Q: How does a binder grip a surface where greasy side chains and strand edges that need hydrogen bonds lie among charged groups? The target is a bacterial PIN domain-containing protein.

Target sequence: MFFSAASLWEISIKAARHPDTFKVDPRRMRRNLLNNGWLELPVTSEHGVATFDLPQIHKDPFDRILVAQAMVEGFALLTADAVLATYGSPVVEV

Starting minibinder: SKAKRKGRRKLFRALVRKVRKFKKRMRKKKGLSKEEKEKALNDIFKELEKTAKEEAKKQGLSPKAANVLVSGNILKGAYLAVVQQQ

Backbone model:
Amino acid sequence: MFFSAASLWEISIKAARHPDTFKVDPRRMRRNLLNNGWLELPVTSEHGVATFDLPQIHKDPFDRILVAQAMVEGFALLTADAVLATYGSPVVEV
Amino acid sequence: SKAKRKGRRKLFRALVRKVRKFKKRMRKKKGLSKEEKEKALNDIFKELEKTAKEEAKKQGLSPKAANVLVSGNILKGAYLAVVQQQ
């Protein structure tokens, strides 16, 4: 199982903006994932430039980088976002 | 290949089932201690990793074919189900 550095970055932004309602500690989340055998996928410049070729179906940069990472690395992307799943393979909706 | 896509689909469905069952279980729980919440998060992340490894082996998937990137929305959803945030 992999998680993206971009996802923790997004969660950190939300936790900082909504400290009373979004009480997620991104440092603890990362530690939990790593301690349970998950692997961190760093964001590279190759991932960044790959977003240029994505159709403009979804505009959220954090979602777009995940699709690009999955395409570049040959991973399946598991998501709860139905709009993101319209990119098709490699995106799989939960 | 067709066999590879079928095996990956079974892997993803197994993971989806685990996440859905976890969310249902956590909705029913009340008054969890901080330690119980931490254990529940550890247990689901461990269970998902174990399920991915077992199903990949069962389906004969290579390590690369069994690689799954999980979105922040799923990670966030698991945390919210445990910490019971609005």

A: It must cover the greasy parts while leaving polar groups with partners or water. All structures and binding changes here are computed predictions, unconfirmed by measurement. Each round mutates the reference, the best binder so far, and is compared with it.

Q: Round one changes L to A at position 69 and L to I at position 75. Binder L69, on a short strand, touches target F2, F3, S4, L41, F75 and L77; binder L75 meets target M29, L33 and W38.

A: The pair underperforms in silico. A69 keeps its backbone hydrogen bonds but packs only against target F2, and I75 only against F3. Lost hydrophobic contact probably hurts, though neither mutation is isolated.

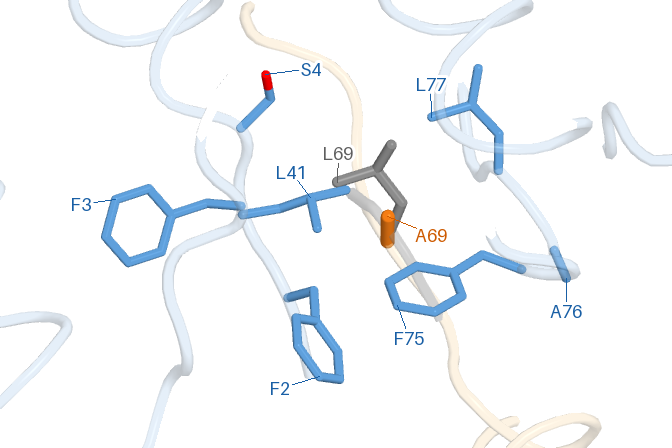
L to A at position 69 near target F2, L41 and L77, with the old side chain gray, the new orange and target residues blue. Throughout, dashed lines are the polar contacts of just the one model drawn; the text follows the consensus of the predictions, so the two can differ.

Q: What about F to A at position 45 with L to R at position 69? Binder F45 lies against target N32, L33, N36 and W38, and L69 occupies its hydrophobic pocket.

A: This variant underperforms badly in silico, and no reliable bound arrangement emerges. Removing an aromatic ring or forcing charge among greasy residues could each be responsible.

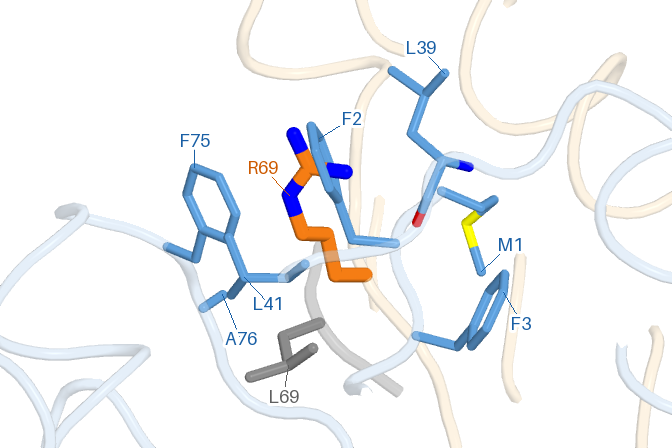
L to R at position 69, overlaid on the earlier pose near target F2, L41 and F75.

Q: And L to F at position 75, in the third helix, facing target M29, L33 and W38?

A: It ties with the reference in silico. The ring keeps those partners and adds target F3, S7 and I11, so there seems to be room, but no reward for filling it.

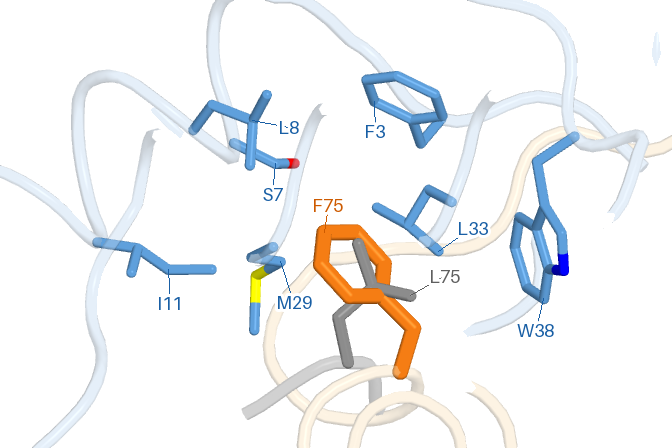
L to F at position 75 among target F3, I11 and W38.

Q: Binder E49, in the second helix, touches target M1 and G37 and hydrogen-bonds to the M1 backbone. What does E to L at position 49 do?

A: Performance is level in silico. Leucine keeps the packing without the hydrogen bond, suggesting that bond is dispensable.

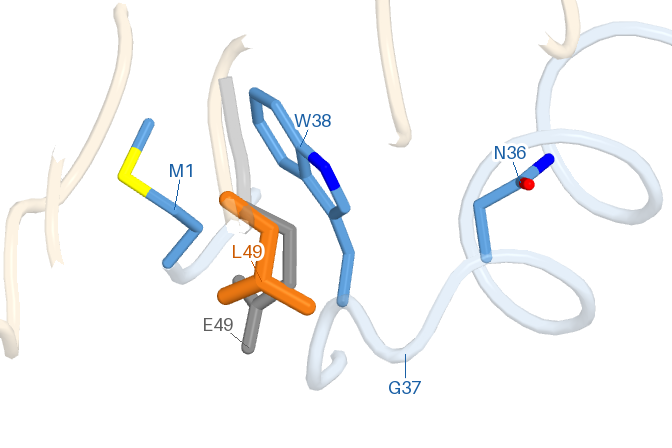
E to L at position 49 beside target M1 and G37.

Q: How about G to V at position 72, where the binder's backbone hydrogen-bonds to target S7?

A: The two match in silico. Valine packs against target S7 and I11 but the bond disappears, perhaps an even trade.

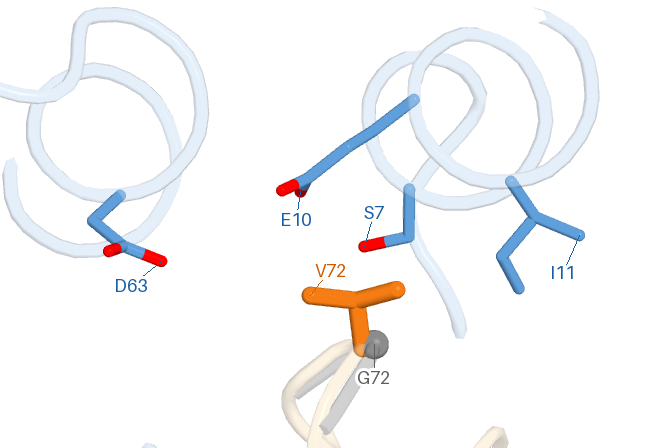
G to V at position 72 near target S7 and I11.

Q: Binder V16, in the first helix, rests on target V94. What follows from V to K at position 16?

A: It outperforms in silico and becomes the reference. Lysine still touches V94, and binder V68 gains contact with target L78. Lysine may suit the helix better than branched valine, or favor the nearby chain-end carboxylate, though no salt bridge appears.

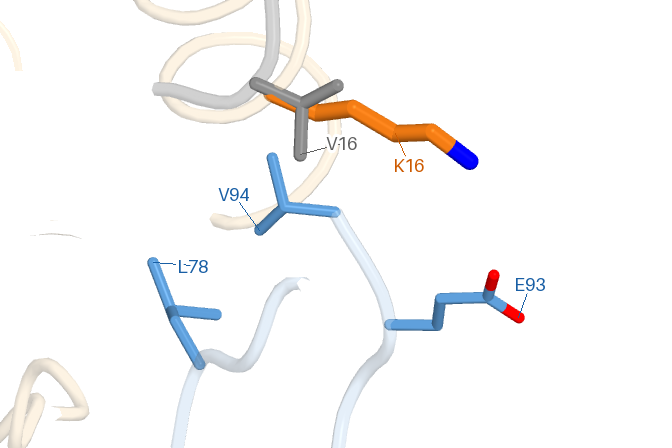
V to K at position 16 beside target E93 and V94.

Q: What of K to L at position 76? This binder lysine touches target F22 and sits near the like charge of K14.

A: The result is a draw in silico. Leucine removes that charge and meets target F22 and V24, but binder L80 loses F22, possibly cancelling any benefit.

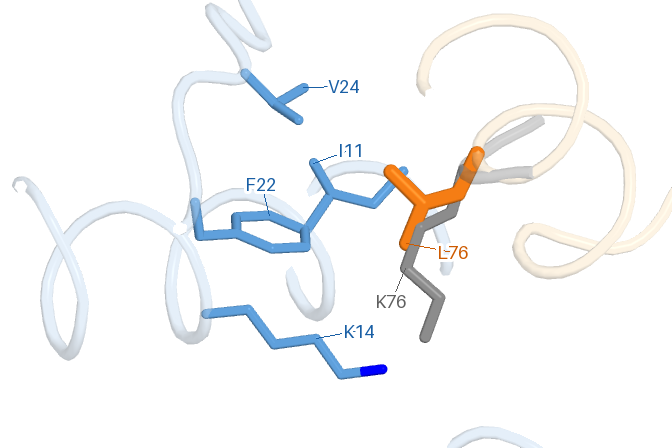
K to L at position 76 near target K14, F22 and V24.

Q: And L to H at position 69, in the pocket lined by target F2, F3, L41 and L77?

A: Histidine underperforms in silico. It retains the strand pairing and hydrogen-bonds to the backbone of target L66, but loses F3 and S4. A polar ring probably suits this greasy pocket less well.

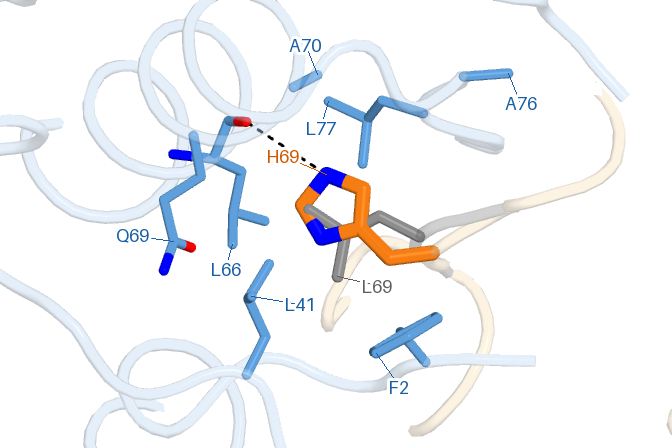
L to H at position 69 among target F2, L66 and L77.

Q: Next come K to R at position 46 and A to S at position 52, in the second helix. The old residues touch target N36 and M1, respectively.

A: Together they outperform in silico, and both join K16 in the reference. Their partners are unchanged, so the contacts explain nothing, and neither can take sole credit.

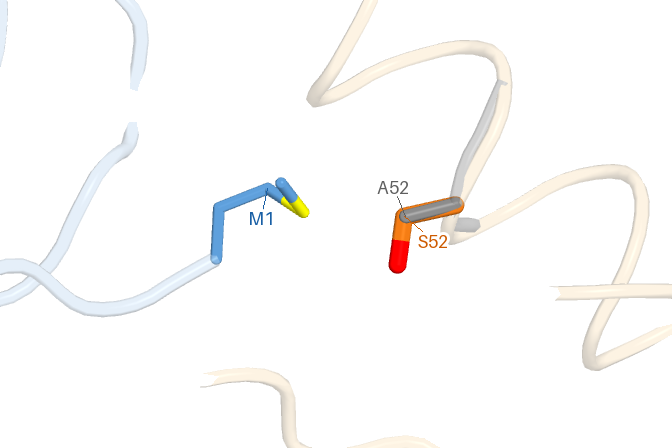
A to S at position 52 beside target M1.

Q: Binder S71, just past the strand, hydrogen-bonds to the backbone of target L78 and touches T79. What about S to E at position 71?

A: In silico it underperforms by a wide margin. Glutamate hydrogen-bonds to target T79 and the A80 backbone, but approaches D63 and D81. Repulsion between acids likely outweighs the new bonds.

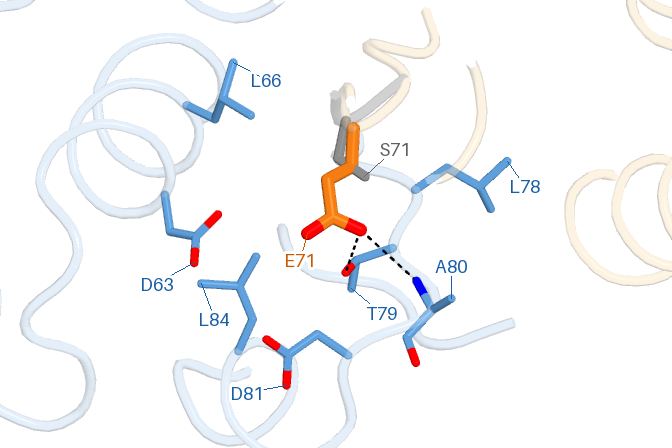
S to E at position 71 near target D63, T79 and D81.

Q: And N to S at position 42, which hydrogen-bonds to target N36?

A: It holds even in silico. Serine makes that bond too, so either polar side chain seems adequate.

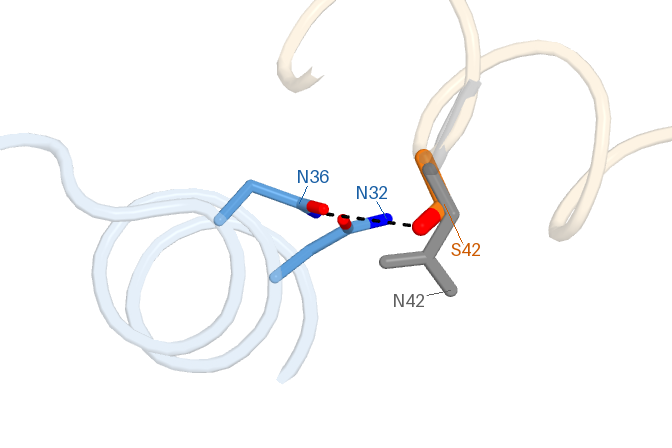
N to S at position 42 near target N32 and N36.

Q: How does L to W at position 69 fare, replacing the leucine against target F2, F3, F75 and their neighbors?

A: Tryptophan heavily underperforms in silico. It reaches target L66, Q69 and A70 but loses F3 and F75, while binder F45, S52 and N67 each shed a contact. The bulky ring probably disturbs the surrounding fit.

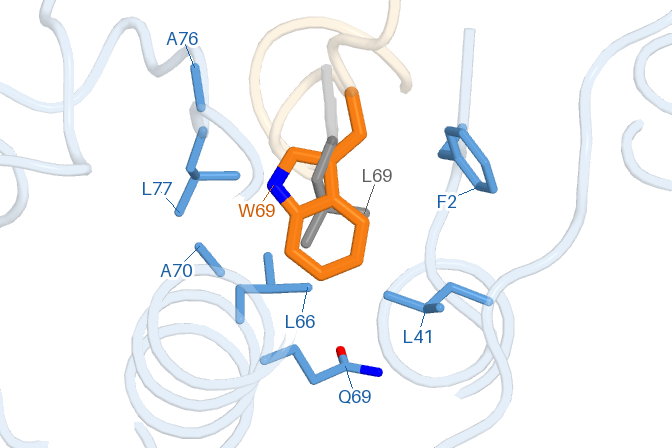
L to W at position 69 among target F2, L66 and A70.

Q: Binder V68 pairs its backbone with target F2 and packs against M1 and L78. What about V to L at position 68?

A: The mutation underperforms in silico. Leucine keeps M1 and the pairing, but both it and binder L15 lose target L78. Valine's compact, strand-favoring shape may fit better.

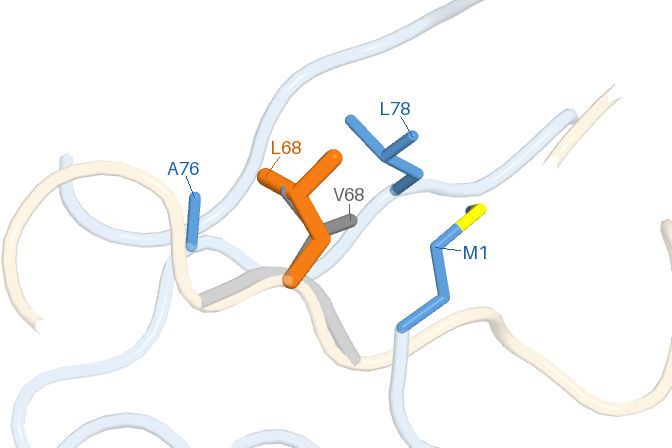
V to L at position 68 near target M1 and L78.

Q: What if S to A at position 52 accompanies V to A at position 68? Both old residues touch target M1, and V68 also meets L78.

A: This combination underperforms in silico. A52 keeps M1; A68 loses it while retaining L78. Binder L15 again loses target L78, and binder N67 loses its backbone bond to A76. That fits a preference for valine, but reverting position 52 could contribute.

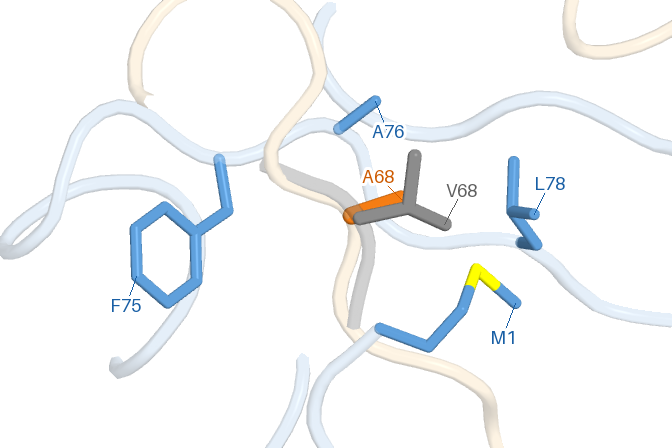
V to A at position 68 near target M1, A76 and L78.

Q: And K to M at position 16 with R to D at position 46? The old residues contact target V94 and N36, respectively.

A: The pair underperforms sharply in silico. M16 meets target V92 instead, D46 has no lasting partner, and binder F12 trades target A76 and L78 for S89 and P90. The binder appears to shift, and either mutation, each removing positive charge, could be the cause.

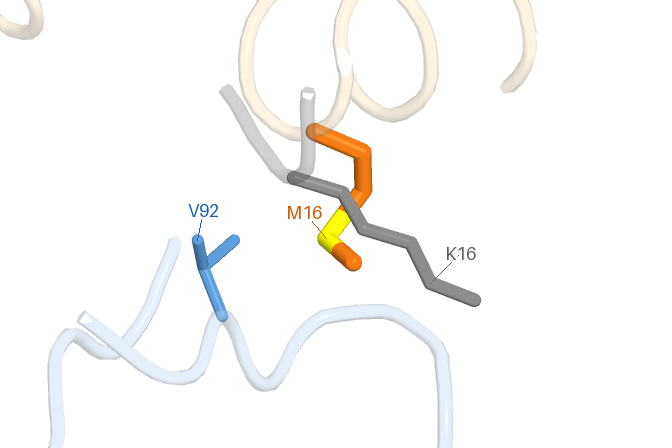
K to M at position 16 near target V92, with the old binder overlaid on the new pose.

Q: Binder V83, in the third helix, only grazes target K23. What does V to Y at position 83 do?

A: It outperforms in silico and is kept. Tyrosine makes no persistent target contact, so the interface offers no explanation; an effect on the binder's own helix is possible.

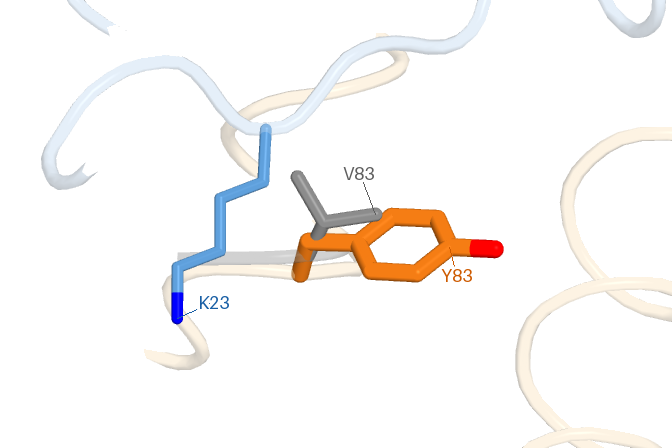
V to Y at position 83 near target K23.

Q: Which design is best overall?

A: The one carrying K16, R46, S52 and Y83, which far outperforms the start in silico and has a confidently predicted interface.

Final sequence: SKAKRKGRRKLFRALKRKVRKFKKRMRKKKGLSKEEKEKALNDIFRELEKTSKEEAKKQGLSPKAANVLVSGNILKGAYLAVYQQQ

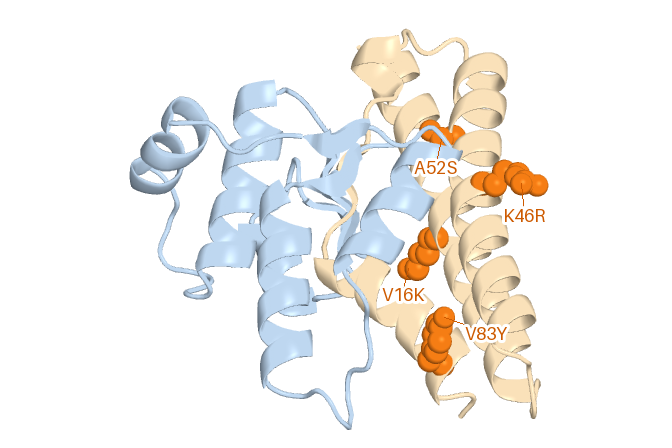
The final complex, with the target pale blue, the binder pale orange and side chains differing from the start as orange spheres.

Q: What does this target want from a binder?

A: The predictions favor a short strand, around binder positions 68 to 70, hydrogen-bonded to the backbones of target F2, A76 and L78. It works best with compact valine at 68 and medium-sized, nonpolar leucine at 69, followed by small, uncharged serine at 71. Binder F12, L15, F45, I74 and L75 supply hydrophobic packing around it, though their individual importance is unresolved.

Further out, the predictions favor lysine at 16, arginine at 46 together with serine at 52, and tyrosine at 83. Positions 42, 49, 72, 75 and 76 tolerate the single mutations tried without gain. The changes to avoid, by these predictions, are bulky or polar rings at 69, resizing 68, an acid at 71 near the target's aspartates, and removing the positive charges at 16 and 46 together.